Student: The target is a bacterial D-aminoacyl-tRNA deacylase: MKAVIQRVTRAAVSVGSETVGKIESGLLVLLGVAEGDTDADAEKLASKVAKLRIFSDENGKLSKSVTDIDGGILTVSNFTLCGNCSRGNRPDFTAAAKAEEAKRLYLHFIDAVERSGVKNSASGRFGADMKISAELDGPVTIVIDTDTL

The starting design is a 78-residue minibinder: GRYGVNVFAPAETPAPNSVTFKLPKGARILKVELEVAEGSASLVKATIEPLKEPDRWKATIKPSKPVGLVMVRLLVED

Predicted structure:
Amino acid sequence: MKAVIQRVTRAAVSVGSETVGKIESGLLVLLGVAEGDTDADAEKLASKVAKLRIFSDENGKLSKSVTDIDGGILTVSNFTLCGNCSRGNRPDFTAAAKAEEAKRLYLHFIDAVERSGVKNSASGRFGADMKISAELDGPVTIVIDTDTL
Amino acid sequence: GRYGVNVFAPAETPAPNSVTFKLPKGARILKVELEVAEGSASLVKATIEPLKEPDRWKATIKPSKPVGLVMVRLLVED
Repeated sequence: MKAVIQRVTRAAVSVGSETVGKIESGLLVLLGVAEGDTDADAEKLASKVAKLRIFSDENGKLSKSVTDIDGGILTVSNFTLCGNCSRGNRPDFTAAAKAEEAKRLYLHFIDAVERSGVKNSASGRFGADMKISAELDGPVTIVIDTDTL
Repeated sequence: GRYGVNVFAPAETPAPNSVTFKLPKGARILKVELEVAEGSASLVKATIEPLKEPDRWKATIKPSKPVGLVMVRLLVED
């Protein structure tokens, strides 16, 4: 299971004209569910994301998690994180889980984020055509793949 | 302003399931959508009601078939 995690001062997701999810200070998480991913992968990734020490303390050191600052997590499904570009110029997405299993594990990930102590949880709409607005903070961007944890 | 709030509820069948949650005082629920881990959201009836406490709400979920996790998406205005 793959995640791109971005520290933000604010982020929002819209479908058409509707804002379906929004946070202030926290993390924007782009989530890619791969074929063969499990409930355990979703739980492990959610715990890791919630505990990442990428927020500054009073001394300017990156020592605080999103939970330590009472920050938000905005989760957005993005199967294109599973794209393989090693063969030609057209990305191959066959490594992505099928839509039904991807949705199940996406919901499991969001549930696991909330159970990890993130009170300000929001999400996109699975399978929708989404627009994301964000103010990147830093920037700080972390890429995690559960295959390499 | 307007924003989405996610609420996860147990979805055991056939028994009704409920969860209590908080919204800011004076918040209005403009829209309720369901997302289900398995099958279709059309298999689930949901009611959202205010409780006695001014910032407390209850979601009651009644699936007709197994659907796994249920996420209740609320569009809220405060």

How does it sit?

Tutor: Every structure and outcome here is a computed prediction, not an experimental measurement. Binder F8, L69 and M71 lie against the target helix bearing L107, I110, D111 and E114, while binder A37 and E38, in a loop, meet target R104. Binder N6 and R73 hydrogen-bond to target S123, and binder K31 and E33 form salt bridges with target E18 and R125, respectively.

Student: Is predicted binding impaired by the binder mutations G4->V, N6->Y and F8->I?

Tutor: Yes, impaired, with no reliable placement. All three lie in the first strand. Tyrosine replaces the amide that bonds to target S123, a plausible cost, but the effects cannot be separated. The start remains the working design.

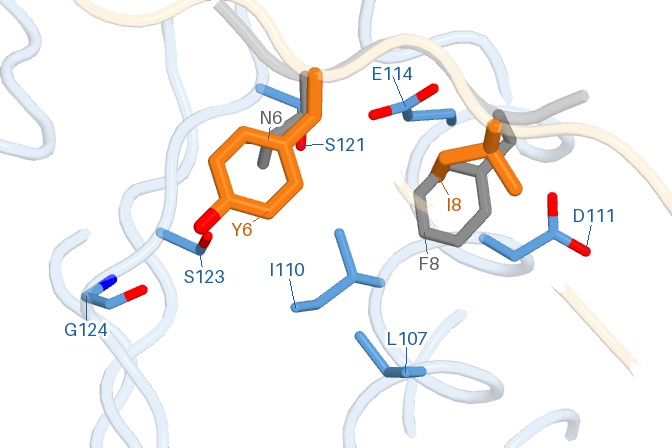
N6->Y and F8->I are overlaid on the earlier pose near target I110 and S123, with old side chains gray, new ones orange and target residues blue. Only one of the repeated predictions is pictured each time, with dashes for its possible hydrogen bonds; the text follows the consensus of the predictions, so the two can differ.

Student: How do E33->W and A37->E rate: helpful, harmful or neutral?

Tutor: Harmful in the prediction, and the pose is uncertain. Tryptophan cannot keep the third strand's salt bridge to target R125. Glutamate in the loop might pair with target R104, but nothing shows that it does.

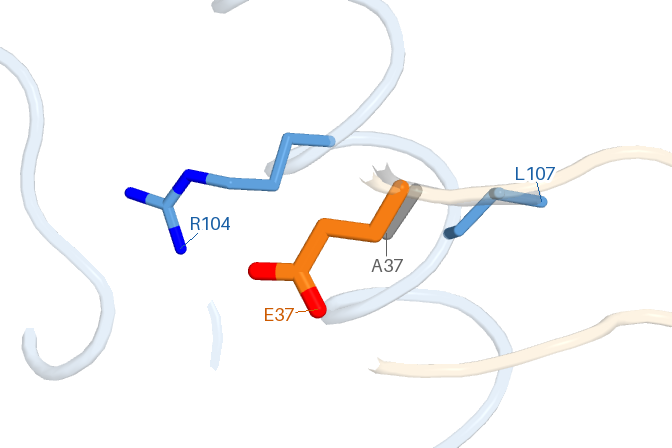
A37->E is overlaid on the earlier pose beside target R104 and L107.

Student: Are V36->F and M71->K enhancing, neutral or detrimental?

Tutor: Detrimental to predicted affinity, with no dependable pose. Binder M71, in the sixth strand, rests on target L107, so lysine may put a charge against a hydrophobic surface. Phenylalanine adds bulk where binder V36 only grazes target K103 and L107.

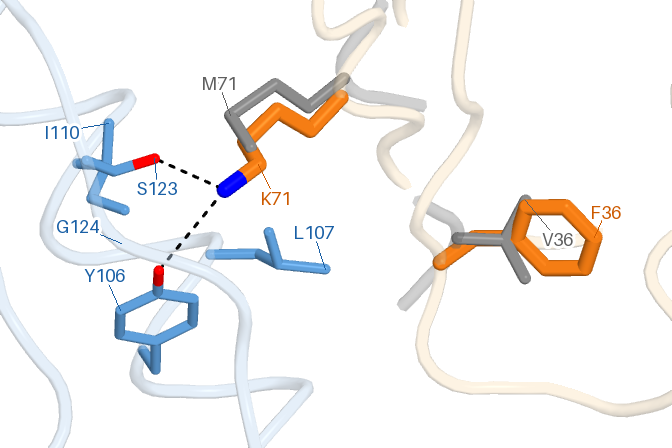
M71->K and V36->F appear with target Y106, L107 and I110.

Student: Which way do N6->Y and E35->F push predicted binding?

Tutor: Downward, and the candidate cannot be placed confidently. Binder E35 only brushes the target around K103 and F126. Tyrosine again replaces the partner of target S123, which raises suspicion without isolating it.

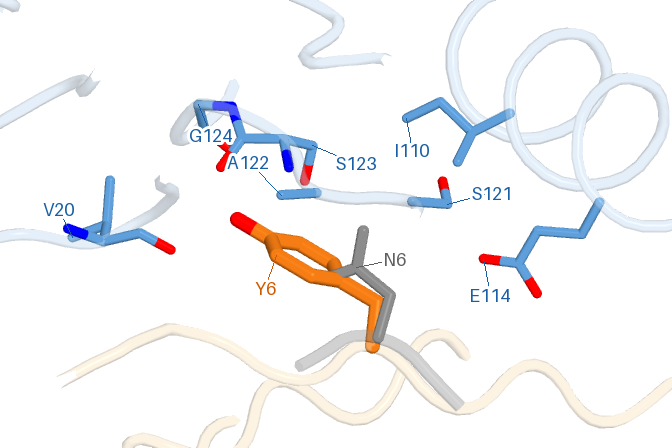
N6->Y is overlaid on the earlier pose near target S121, A122 and S123.

Student: Do F8->L and E38->K improve complementarity?

Tutor: Yes, predicted binding improves greatly, making this the working design. Binder L8 keeps target I110 and D111 but gives up L107 and E114, and binder K38 still lies against target R104. Binder L69 now reaches target L107, and new hydrogen bonds join binder N6 to target S123's backbone and binder V36's backbone to target K103. The smaller leucine may let the sheet settle closer.

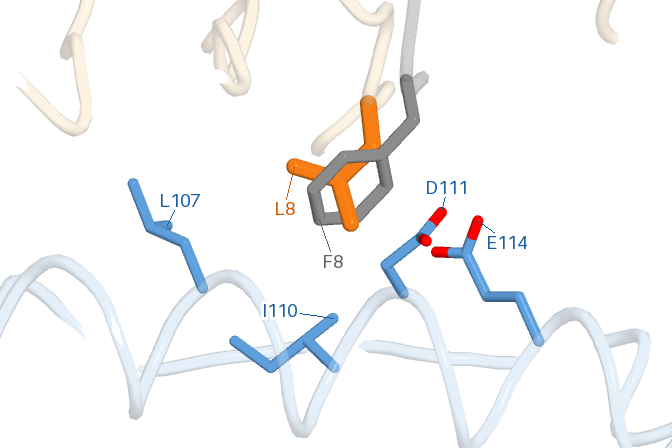
F8->L is shown against target L107, I110, D111 and E114.

Student: Would A37->S and L75->E make the binder better?

Tutor: Probably not; it looks far worse. Binder L75, in the sixth strand, rests on target E18, and glutamate turns that into a likely repulsion between acids. Serine keeps target R104 and adds L107, but the backbone bond to target K103 disappears.

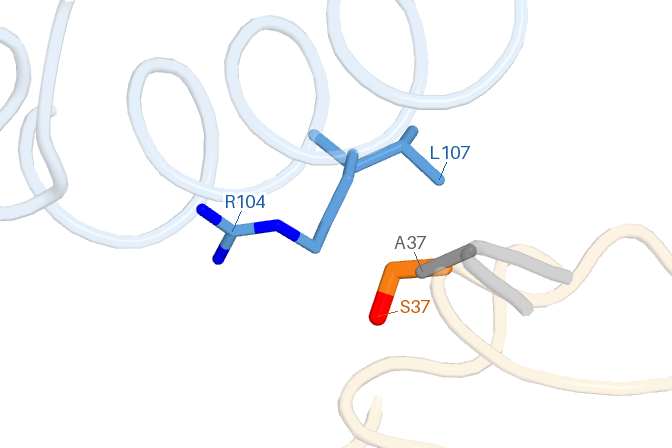
A37->S is shown beside target R104 and L107.

Student: Do R2->F and G39->L impair predicted binding?

Tutor: Yes, severely, leaving no trustworthy pose. Binder R2 and G39 only skim target T19 and E100, so the contacts explain little. The loop may need glycine's flexibility.

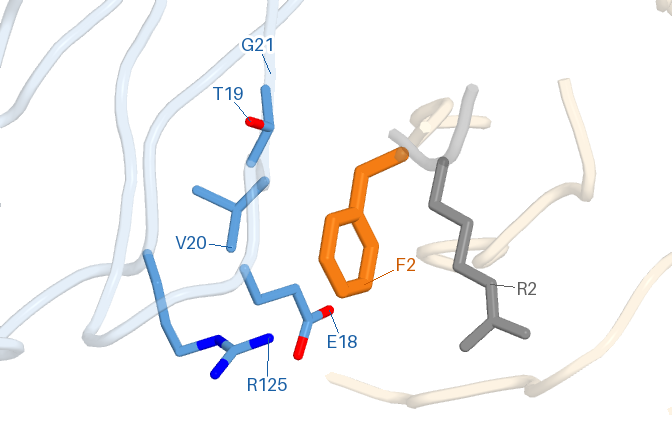
R2->F is overlaid on the earlier pose near target E18, T19 and V20.

Student: Do Y3->E and L75->Y help, hurt or neither?

Tutor: They are predicted to hurt. Binder Y75 keeps target E18, adds V20 and hydrogen-bonds to R125. However, binder E3 keeps only target K22, losing T19, and binder G4 loses its backbone bond to that threonine. Loosening this strand pairing may outweigh the gains.

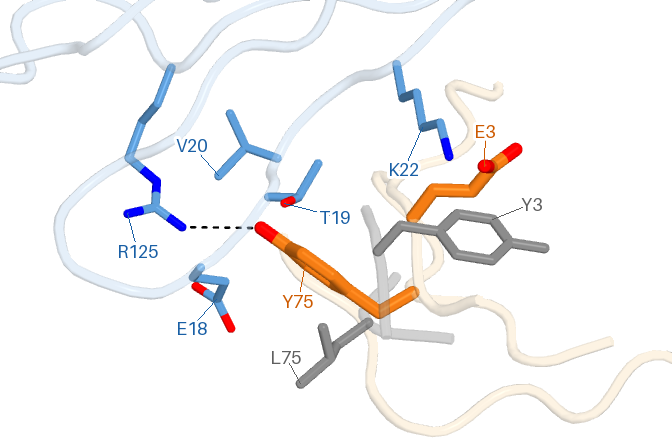
L75->Y and Y3->E appear with target E18, T19, V20, K22 and R125.

Student: How would you classify L8->F with T20->S?

Tutor: Strongly detrimental to computed affinity. Phenylalanine regains target E114, but the hydrogen bonds to target K103 and the S123 backbone vanish. Binder position 20 has no stable contact either way, so the ring's bulk is the likelier cause.

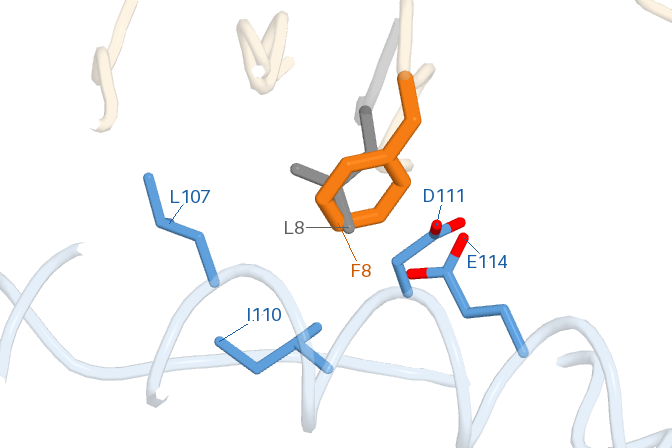
L8->F is shown with target L107, I110, D111 and E114.

Student: In which direction do L8->F, A37->S and P50->A move predicted binding?

Tutor: Sharply downward. Phenylalanine again touches target E114, and the same hydrogen bonds go. Binder S37 holds target R104 while binder K38 leaves it, and binder position 50 makes no lasting contact. The repetition suggests that leucine fits this helix better.

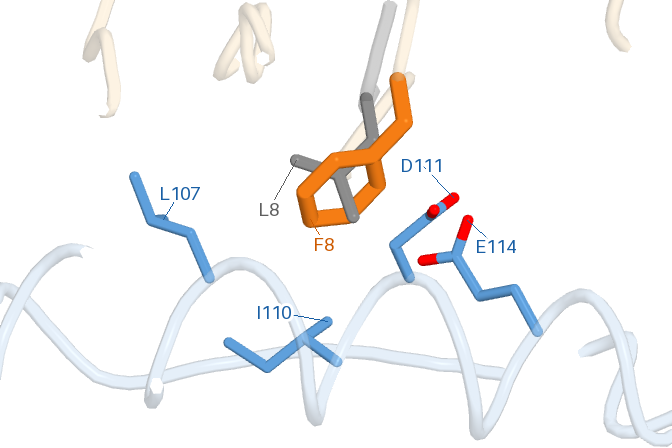
L8->F is drawn beside target I110, D111 and E114.

Student: Do V19->K and P50->A improve the fit?

Tutor: Yes, modelled binding improves, and both join the working design. Binder V19, in the second strand, has no steady partner, whereas the longer, positive lysine forms a salt bridge with target E114. That plausibly explains the gain, though binder A50, still without a contact, could contribute indirectly.

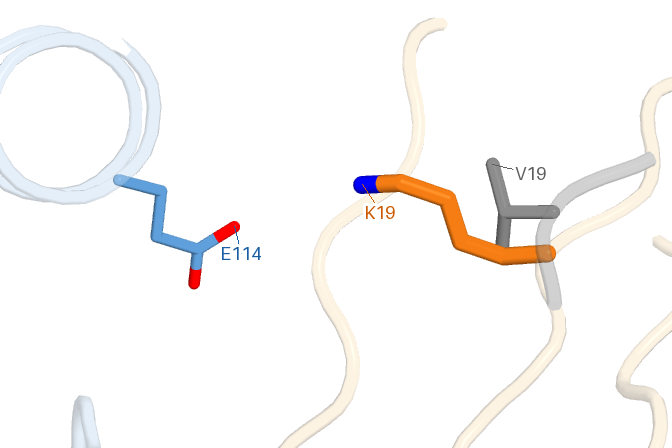
V19->K is shown with target E114.

Student: Would R2->W, L8->A and E33->L give a better binder?

Tutor: Probably not; it looks much worse and has no clear pose. Alanine is likely too short to cover target I110, and leucine cannot form the salt bridge to target R125. Tryptophan replaces a residue that hardly meets the target, so its role is unclear.

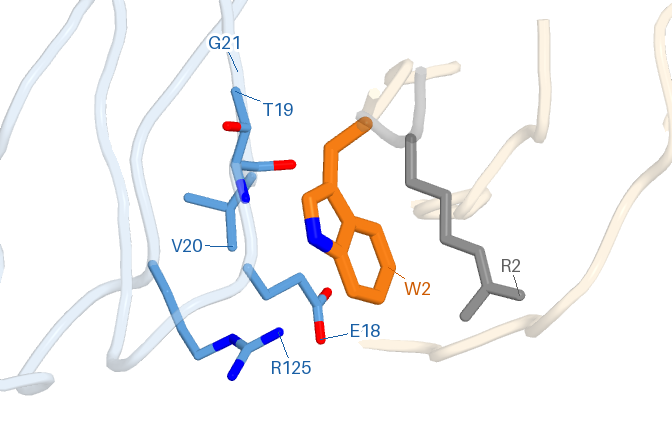
R2->W is overlaid on the earlier pose near target E18, T19 and V20.

Student: Is modelled binding impaired by Y3->T, G4->N and K31->Q?

Tutor: Yes, greatly. Threonine loses tyrosine's packing with target T19 and K22. Asparagine touches target V20 but lacks glycine's backbone bond to target T19, and neutral glutamine drops the salt bridge to target E18. Together they appear to release much of this target strand.

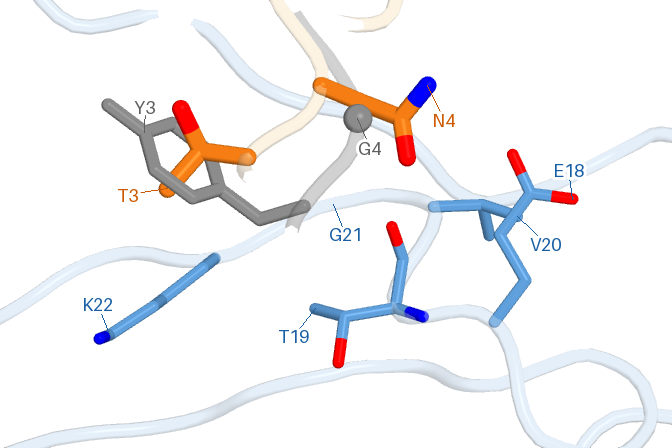
G4->N and Y3->T appear along target E18 through K22.

Student: How do you rate N6->L, K38->Q and R73->A?

Tutor: They hurt predicted binding badly, and placement is unreliable. Leucine's side chain cannot hydrogen-bond to target S123, and alanine removes the long side chain lying against target R125. Glutamine's effect beside target R104 cannot be separated from these.

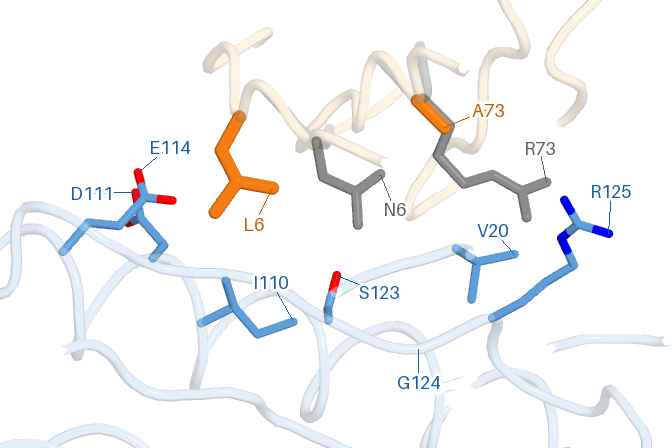
N6->L and R73->A are overlaid on the earlier pose near target S123, G124 and R125.

Student: Is E35->M with V36->D enhancing, neutral or detrimental?

Tutor: Detrimental to expected affinity. In the third strand, methionine keeps target K103 and adds L107, but aspartate loses the backbone bond to target K103. Contacts with target R104 and R125 also go. Aspartate suits strands less well than valine, which may unsettle this edge.

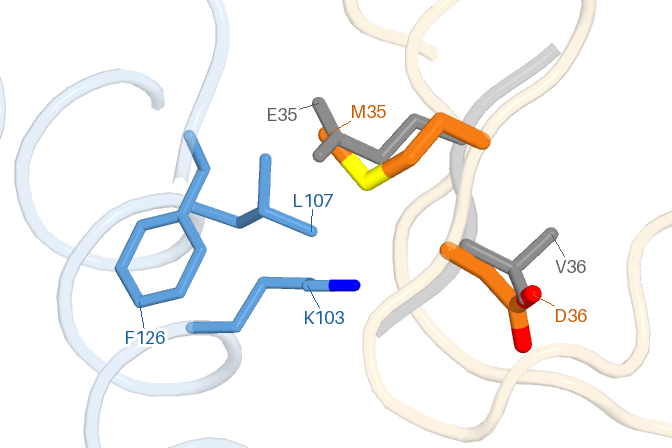
E35->M and V36->D appear with target K103, L107 and F126.

Student: Where do N6->Q and L8->S push computed binding?

Tutor: Downward. Glutamine hydrogen-bonds to target E114, S121 and S123, and serine to target D111 and E114. Yet leucine's packing against target I110 is gone, as is binder V36's bond to target K103. Polar groups must shed water to pair, so the new bonds may not repay the lost hydrophobic contact.

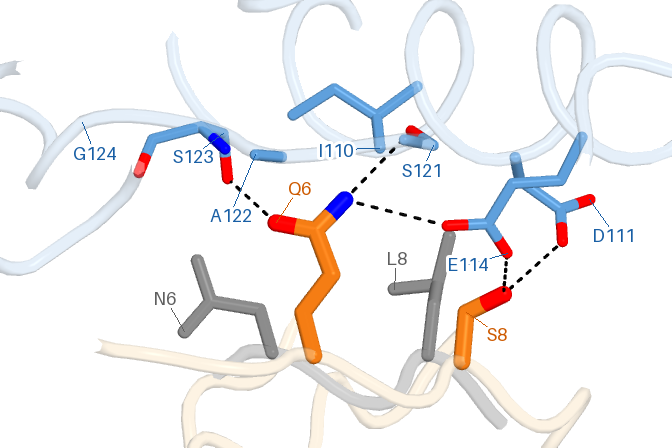
N6->Q and L8->S appear with target I110, D111, E114, S121 and S123.

Student: Is complementarity improved by G4->I and R73->D?

Tutor: No, predicted binding worsens greatly, with no convincing pose. Isoleucine may crowd the backbone pairing with target T19. Aspartate removes a like-charge pairing with target R125, but also the reach that lets arginine pack there.

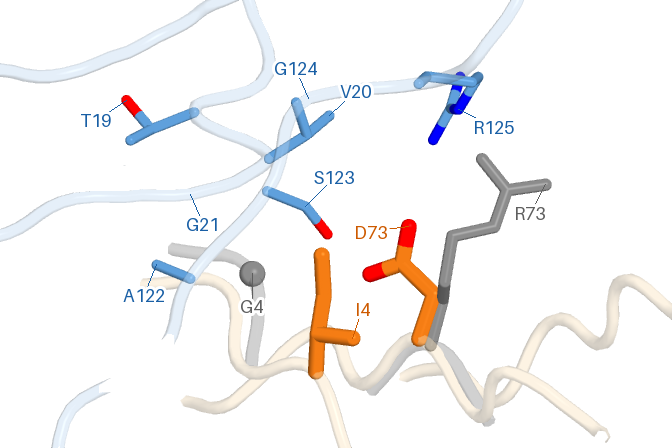
G4->I and R73->D are overlaid on the earlier pose near target T19, V20 and R125.

Student: Would A9->L, T20->E and L74->A make it better?

Tutor: Probably, yes; this candidate becomes the working design. None of these strand positions steadily touches the target before or after, so any effect seems indirect. Binder R73 now lies against target V20 and hydrogen-bonds to its backbone and to target S123, while binder N6 loses its bond to target S123's backbone and binder V36 its bond to target K103.

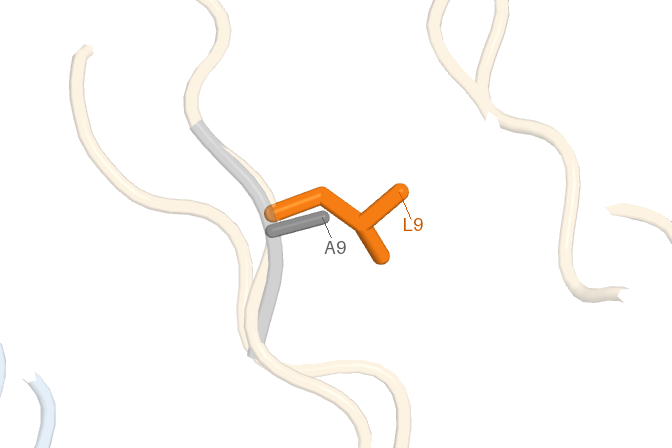
A9->L is shown with no target residue close enough to draw.

Student: Is expected binding impaired by R2->N and Y3->L?

Tutor: Yes, heavily. Binder position 2 still just grazes target T19, but leucine scarcely reaches target T19 and K22, where tyrosine packs. Binder R73 also loses target V20. The ring may help seat this end of the sheet.

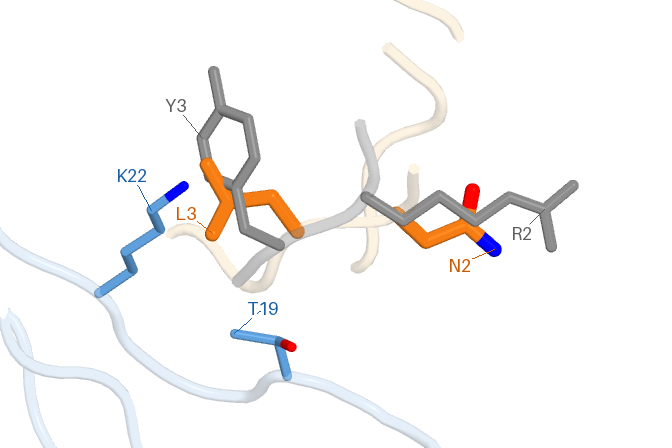
Y3->L and R2->N appear with target T19 and K22.

Student: Which design comes out best overall?

Tutor: The one carrying F8->L, A9->L, V19->K, T20->E, E38->K, P50->A and L74->A, predicted to be far better than the start, with a confidently modelled interface: GRYGVNVLLPAETPAPNSKEFKLPKGARILKVELEVAKGSASLVKATIEALKEPDRWKATIKPSKPVGLVMVRALVED

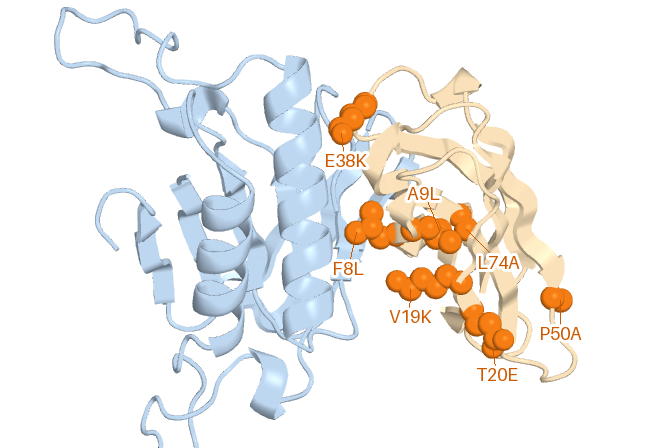
The final complex shows the target in pale blue and the binder in pale orange, with side chains that differ from the start as orange spheres.

Student: What does this target want from a binder?

Tutor: Since the mutations come in groups, individual preferences are inferences. Against the target helix, the predictions favor moderately sized hydrophobic side chains: binder L8, L69 and M71 covering target L107, I110 and D111. Beside them, binder E35 rests on target K103, and binder A37 and K38 on target R104.

Along the target strands, they favor binder Y3's aromatic ring, a small G4 pairing with target T19's backbone, N6's amide at target S123, and the long R73 reaching target V20, S123 and G124. Around these, binder K19, K31 and E33 supply opposite charges to target E114, E18 and R125, respectively.

The predictions disfavor candidates with phenylalanine or a very small residue at binder position 8, more bulk at 4 or 6, a charge at 71, a short side chain at 73, or an acid at 75 facing target E18. Extra hydrogen bonds appear to be a poor trade when they cost hydrophobic packing or backbone pairing.